# A nanobody against a heavy metal transport/detoxification protein

Our target was a heavy metal transport/detoxification protein from Pedosphaera parvula, or possibly one domain of it. The site combined a short helix, neighbouring strands and an extended loop near the end of the chain.

The target sequence: MLGTEDDMDKKNIANLSPEERLLETHVIEIDGMTCDSCVNIINDALQAVDGVKEVRVDRPNRRVHVTYDSSKTNIPALHDVLLDHGYRPTIFAEPAR

The starting binder, a 124-residue nanobody: QVQLQESGGGLVQAGGSLRLSCTVSGRVFSNDLIGWFRQAAGKGREFVAAMFWGSSYSYHTDSVKGRFTISKDSAKNTMYLQMNSLKPEDTAVYYCAHARLQGTYLGEEDVYNWGQGTQVTVSS

Structure prediction before any mutation:
């Protein structure tokens, strides 16, 4: 029988609450993360989005790791919040070093 | 499954312009991208430009930034790639692609499915 697109078969999912099963972690590379205060601005802006559970800003690598509830928000919405605060998400044609 | 149909390729002189079209049918999820890859002779397919289907923000590889513009017409379910200031180095088969961003880059391994491709040839 053909499988589903659902992640319910993954071993780690079996012990998660319903809310935890919808959590996704995404890494966003950001152009414009050039100041020491950027960490707090980015963290606070993303934490204010309904559905965001955890934010970790990696300033040396100009990245932010966001864990979010995929039923409440999505990657484009997180990108729009960053853009509104002057931080531009980027996508590369090749892996960054 | 998302279906993709490209059109608009052709032969153009260096410095010229072309507009590619990609008609999209089927369901595109919020976290998925529709965009363009290109394949020059003897090379792999490389990312050119993309958008999330529900967003107006676009992503471009550095070599085309400022020259190519990706846009969409939601009423027609069509994505466009406006290519200006074309160079011989832009000669390739251009593919519309449905992809998911897994990290900070987009490679051909991230593509769920491809259109048939359209040839763009830029003469010097």
């Amino acid at each position: 029988m053909l499988g589903t697109e659902d992640d319910m078969d993954k071993k780690n999912i079996a012990n998660l609450s319903p809310e935890e099963r919808l959590l996704e972690t995404h890494v966003i590379e950001i152009d414009g993360m050039t100041c020491d205060s950027c960490v707090n601005i980015i963290n606070d802006a993303l934490q204010a989005v309904d559905g965001v559970k955890e934010v970790r800003v990696d300033r040396p690598n100009r990245r932010v790791h966001v864990t979010y509830d995929s039923s409440k928000t999505n990657i484009p919405a997180l990108h729009d919040v960053l853009l509104d605060h002057g931080y531009r998400p980027t996508i590369f044609a090749e892996p960054a070093r | 499954q998302v279906q993709l149909q490209e059109s608009g390729g052709g032969l153009v002189q260096a410095g010229g312009s072309l507009r590619l079209s990609c008609t999209v049918s089927g369901r595109v999820f919020s976290n998925d991208l529709i965009g363009w890859f290109r394949q020059a002779a003897g090379k792999g397919r490389e990312f050119v430009a993309a958008m999330f289907w529900g967003s107006s923000y676009s992503y471009h590889t550095d070599s085309v930034k400022g020259r190519f513009t990706i846009s969409k017409d939601s009423a027609k379910n069509t994505m466009y790639l406006q290519m200006n200031s074309l160079k011989p180095e832009d000669t390739a088969v251009y593919y519309c692609a449905h992809a998911r961003l897994q990290g900070t880059y987009l490679g051909e391994e991230d593509v769920y499915n491809w259109g048939q491709g359209t040839q763009v040839t830029v003469s010097s």

Residues are numbered sequentially along each chain, without an antibody numbering scheme. Every structure and effect you will meet came from computational prediction, and none was measured. Each round made replacements in the best design so far, which I'll call the template.

## CDR3 and the margins of the site

In round one, with T104V in CDR3, the binder was predicted to bind more tightly. Threonine had rested against the target's V27 and E29 and formed a backbone hydrogen bond with F92. Valine kept these and added contact with I28 and F92, while the binder's L106 gained a backbone bond to the target's E94. Trading a hydroxyl for a methyl probably suited this partly nonpolar patch. This became the template.

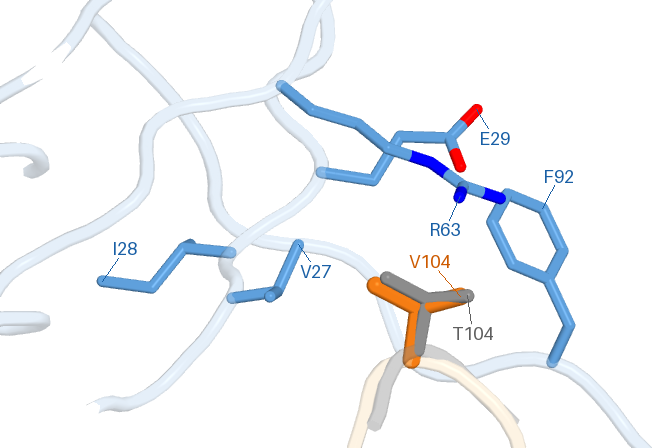
T104V beside the target's V27, I28, E29, R63 and F92, with the old side chain gray, the new one orange and target residues blue. Each close-up shows one of several predicted models, with close polar atoms joined by dashes; the text counts only contacts that most of the models share.

Grafting E109Y onto the template in round two left its predicted grip about the same. The glutamate had sat near the target's E94, a like charge. Tyrosine removed that pairing but found no lasting partner, so I infer that the repulsion cost little. The template stayed.

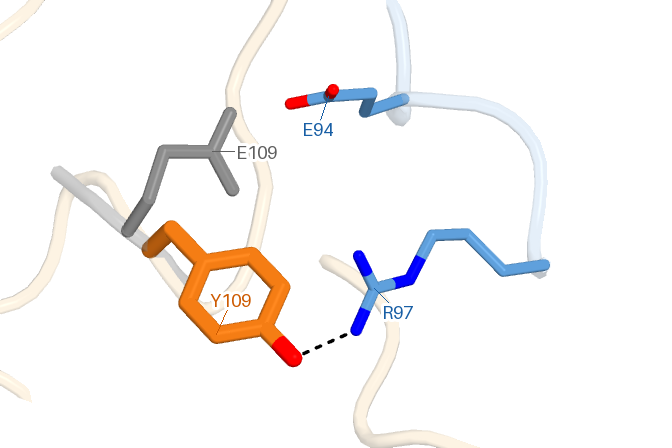
E109Y with the target's E94 and R97.

In round three's S55N variant, predicted recognition was roughly equal to the template's. This CDR2 serine had only grazed the target's P76 and D80. Asparagine lay against both, hydrogen-bonding to D80 and the P76 backbone. Perhaps those bonds merely replaced bonds to water. The serine remained.

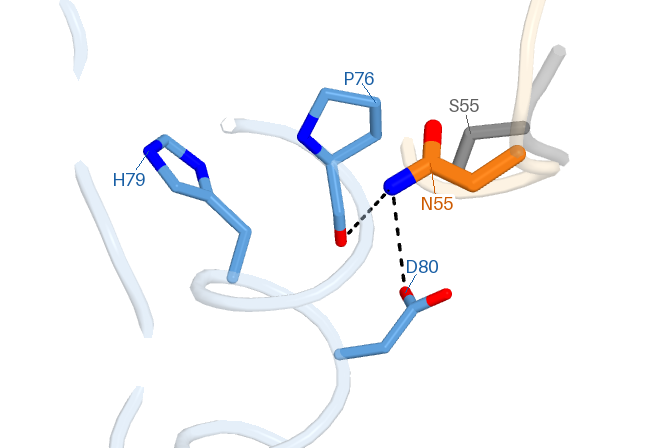
S55N with the target's P76, H79 and D80.

Introducing G103S into CDR3 in round four left the predicted affinity essentially unchanged. Glycine had brushed the target's H26 and V27, and serine brushed only H26. The small side chain apparently fitted without contributing, and it was not kept.

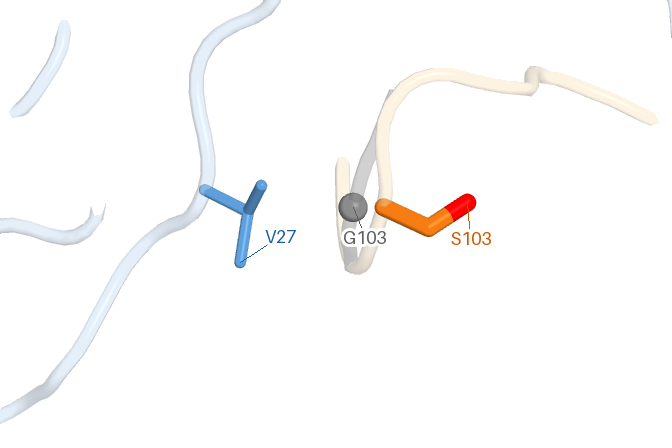
G103S with the target's V27.

## CDR2 and the target's helix

With Y59L in round five, the binder was expected to bind more loosely. This CDR2 tyrosine had hydrogen-bonded to the target's H79 and lain against H79, P89, T90 and I91, spanning helix and loop. Leucine, shorter and lacking a hydroxyl, reached only I91. The template kept its tyrosine.

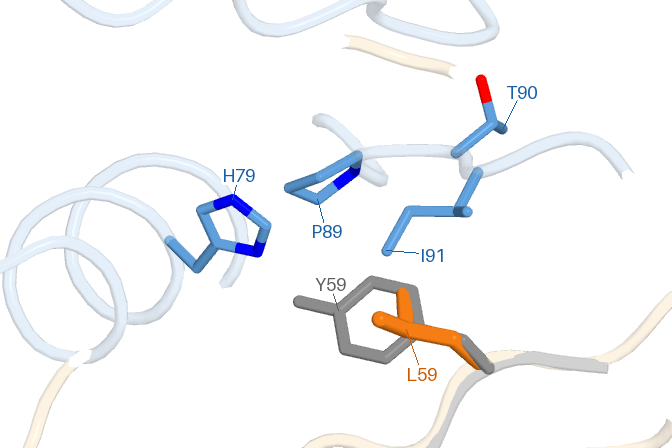
Y59L with the target's H79, P89, T90 and I91.

Grafting on Y59M in round six loosened the modelled grip. Methionine likewise retained only the target's I91. Elsewhere, the binder's V104 lost its side-chain contact with the target's F92, and the binder's E109 gained a salt bridge to R97. Tyrosine stayed again. A greasy side chain seemed insufficient, though these rounds could not separate the ring's value from the hydroxyl's.

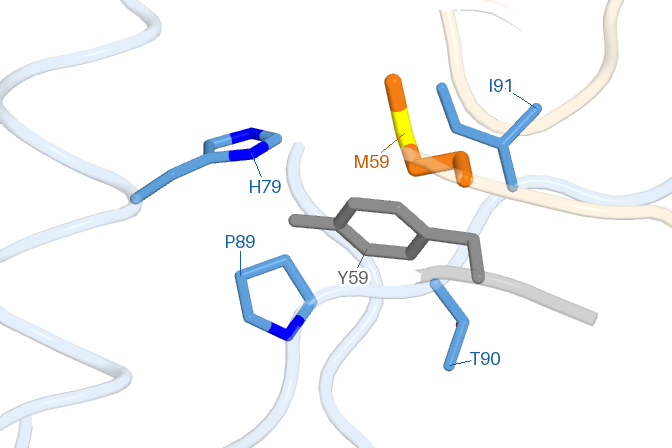
Y59M with the target's H79, P89, T90 and I91.

Round seven paired F52Y in CDR2 with L106I in CDR3, and predicted recognition roughly matched the template's. Tyrosine covered the target's I75, P76 and H79 as phenylalanine had, and isoleucine preserved the backbone bonds to F92 and E94. The binder's Y59 no longer lay against the target's H79. Each replacement might have been neutral, or they might have cancelled. Neither was carried forward from this round.

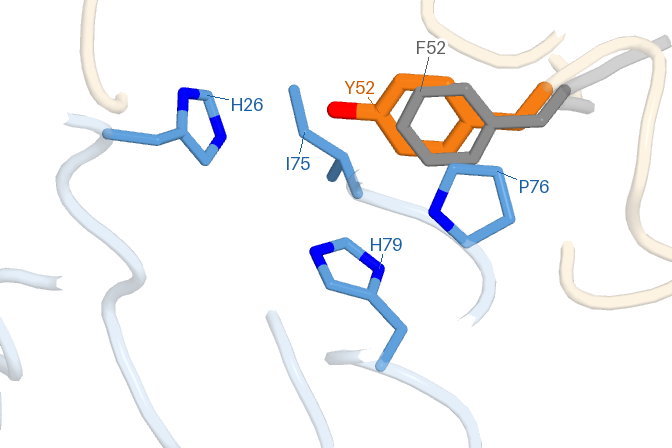
F52Y with the target's H26, I75, P76 and H79.

## CDR1, CDR3 and the rim

Introducing N31L into CDR1 in round eight sharply decreased the predicted affinity. Asparagine had nestled against the target's N74 and I75, hydrogen-bonding to Y68 and the I75 backbone. The leucine variant could not be placed reliably on the target, so I have no new contacts to describe. Losing the amide, which leucine cannot imitate, was the likely cause. The asparagine stayed.

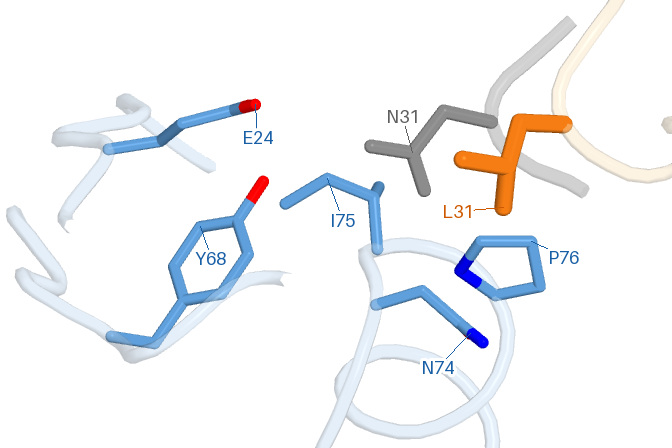
N31L with the target's E24, Y68, N74, I75 and P76.

With L106F in round nine, the binder was predicted to bind far more loosely. Phenylalanine kept leucine's backbone bonds to the target's F92 and E94 and even added contact with I91, while the binder's Y59 lost touch with the target's P89. These contacts hardly explain so large a drop, although the bulky ring may have crowded the interface. The template was retained.

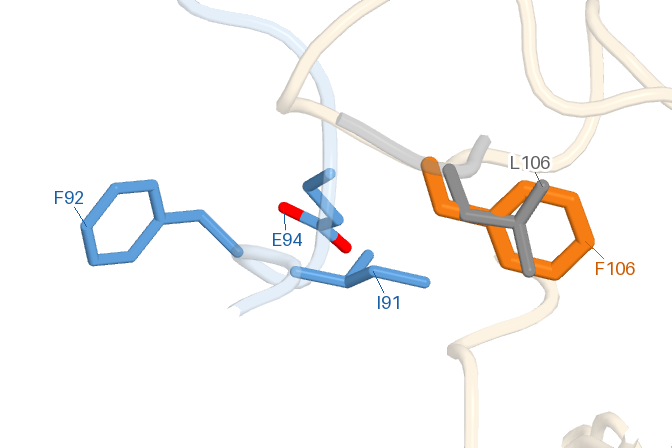
L106F with the target's I91, F92 and E94.

Grafting on E109D in round ten left the computed grip much as it was. The shorter acid exchanged proximity to the target's E94 for a salt bridge with R97. As with tyrosine earlier, nothing was gained overall, which suggested a peripheral position where water weakens charge interactions. Glutamate remained.

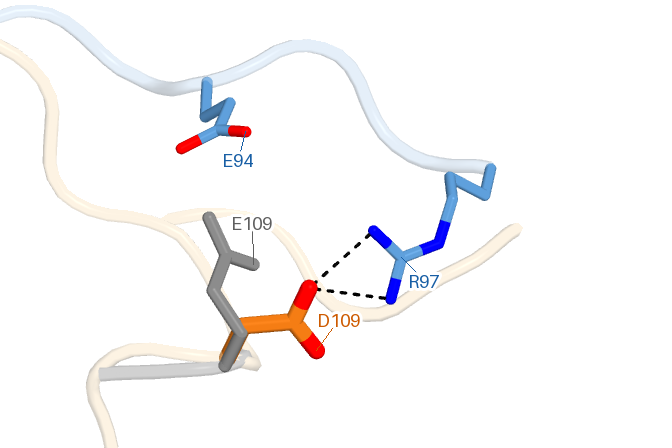
E109D with the target's E94 and R97.

In round eleven's Y57E variant, predicted recognition was on a par with the template's. This CDR2 tyrosine had leaned on the target's L83, and glutamate did too, presumably through its methylene groups. The ring appeared dispensable, but the template did not change.

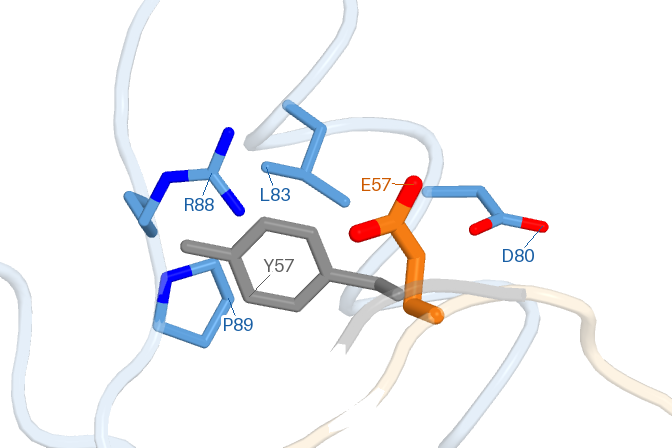
Y57E with the target's D80, L83, R88 and P89.

Introducing S30E into CDR1 in round twelve made no real difference to the predicted affinity. Serine and glutamate each touched the target's N74, and the added charge found no partner. We continued with serine.

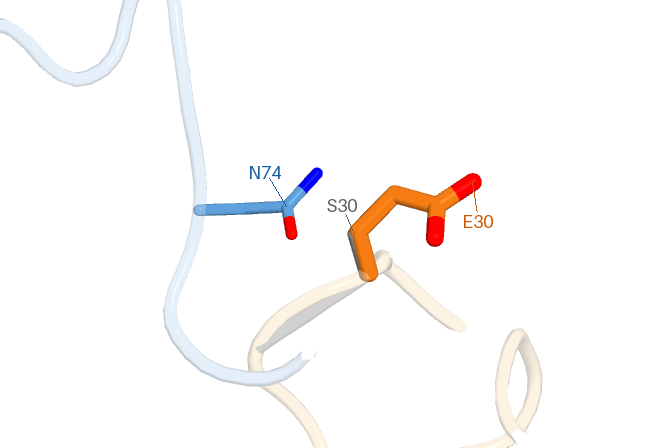
S30E with the target's N74, the old binder laid onto the new pose.

## Around the target's H79 and I91

With S55G and L106I together in round thirteen, the binder was predicted to bind more tightly. Glycine still skimmed the target's P76 but no longer D80. Isoleucine kept the backbone bonds to F92 and E94 and added contact with I91. The binder's F52 also reached the target's I91, while the binder's F47 lost that contact and its L101 left the target's H26.

Glycine may have relaxed the CDR2 turn, and isoleucine's branching may have favored an extended backbone. Neither was tested alone, and L106I had brought no gain alongside F52Y, so the credit belonged to the pair. Both entered the template.

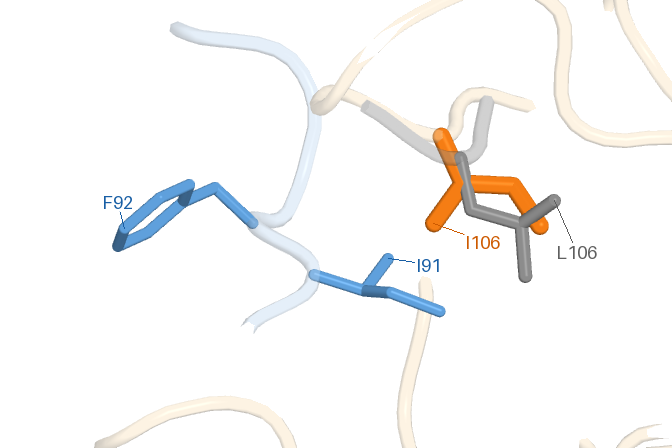
L106I with the target's I91 and F92.

Grafting F52D onto this template in round fourteen greatly loosened its predicted grip. Phenylalanine had covered the target's I75, P76, H79 and I91, whereas the aspartate variant yielded no trustworthy binding arrangement. A small, charged group would fill this largely nonpolar patch poorly and be costly to bury. Phenylalanine stayed.

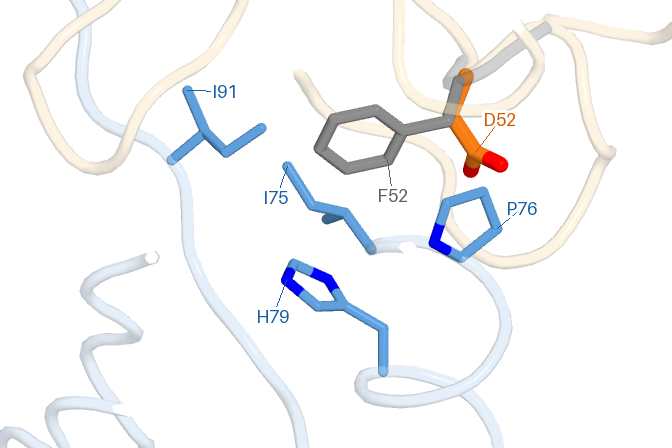
F52D with the target's I75, P76, H79 and I91, the variant laid onto the earlier design's pose.

In round fifteen's F52I variant, predicted recognition was poorer than in the template. Isoleucine held the target's I75 and P76 but missed H79 and I91. The binder's R100 lost its salt bridge to the target's E24, and the binder's V104 lost side-chain contact with F92. New contacts from the binder's F47 to I91, and from its Y57 to P89, including a hydrogen bond, did not compensate. The patch seemed to need a ring's reach, and the template stood.

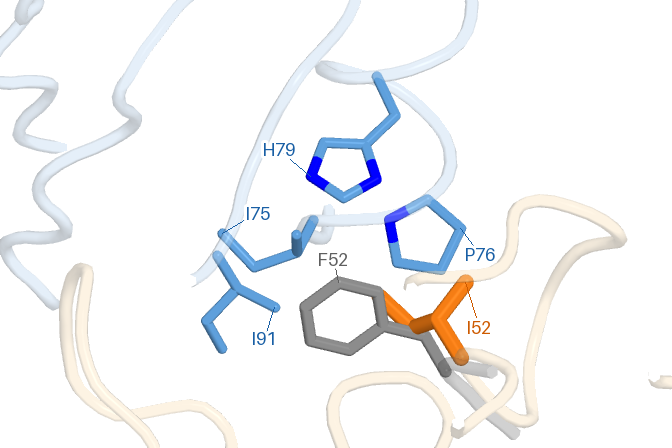
F52I with the target's I75, P76, H79 and I91.

Introducing Y57I in round sixteen increased the predicted affinity. Tyrosine had touched only the target's L83, while isoleucine touched H79 as well. Since glutamate had merely matched tyrosine here, a compact, branched hydrophobe probably fitted the helix surface better than either. It joined the template.

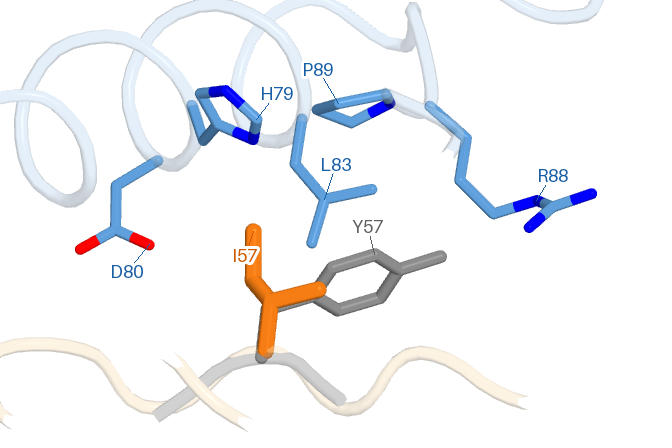
Y57I with the target's H79, D80, L83, R88 and P89.

## The whole interface

The best design carried S55G, Y57I, T104V and L106I. It was predicted to bind far better than the starting nanobody, with a confidently modelled interface.

Its sequence: QVQLQESGGGLVQAGGSLRLSCTVSGRVFSNDLIGWFRQAAGKGREFVAAMFWGGSISYHTDSVKGRFTISKDSAKNTMYLQMNSLKPEDTAVYYCAHARLQGVYIGEEDVYNWGQGTQVTVSS

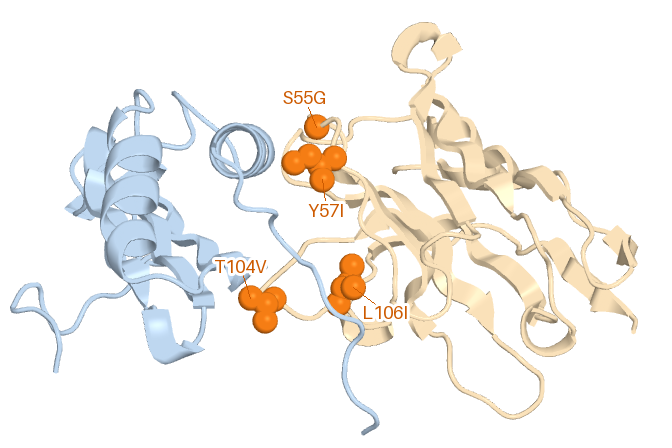
The final complex, with the target pale blue, the binder pale orange and side chains that differ from the start as orange spheres.

So what did this target want? Along its helix, the predictions favored an aromatic ring at binder position 52, tyrosine at 59 to connect the target's H79 with its loop, and isoleucine at 57 against H79 and L83. At binder position 31, they favored asparagine, bonding to the target's Y68 and I75 backbone. In CDR3, they favored branched aliphatic residues, with valine at 104 and, together with glycine at 55 in CDR2, isoleucine at 106, holding the backbone against the target's F92 and E94.

The replacements tried at binder positions 30, 103 and 109 made little predicted difference, as did extra hydrogen bonds from 55. The predictions argued against leucine or methionine at 59 and isoleucine at 52, and most strongly against aspartate at 52, leucine at 31 and phenylalanine at 106.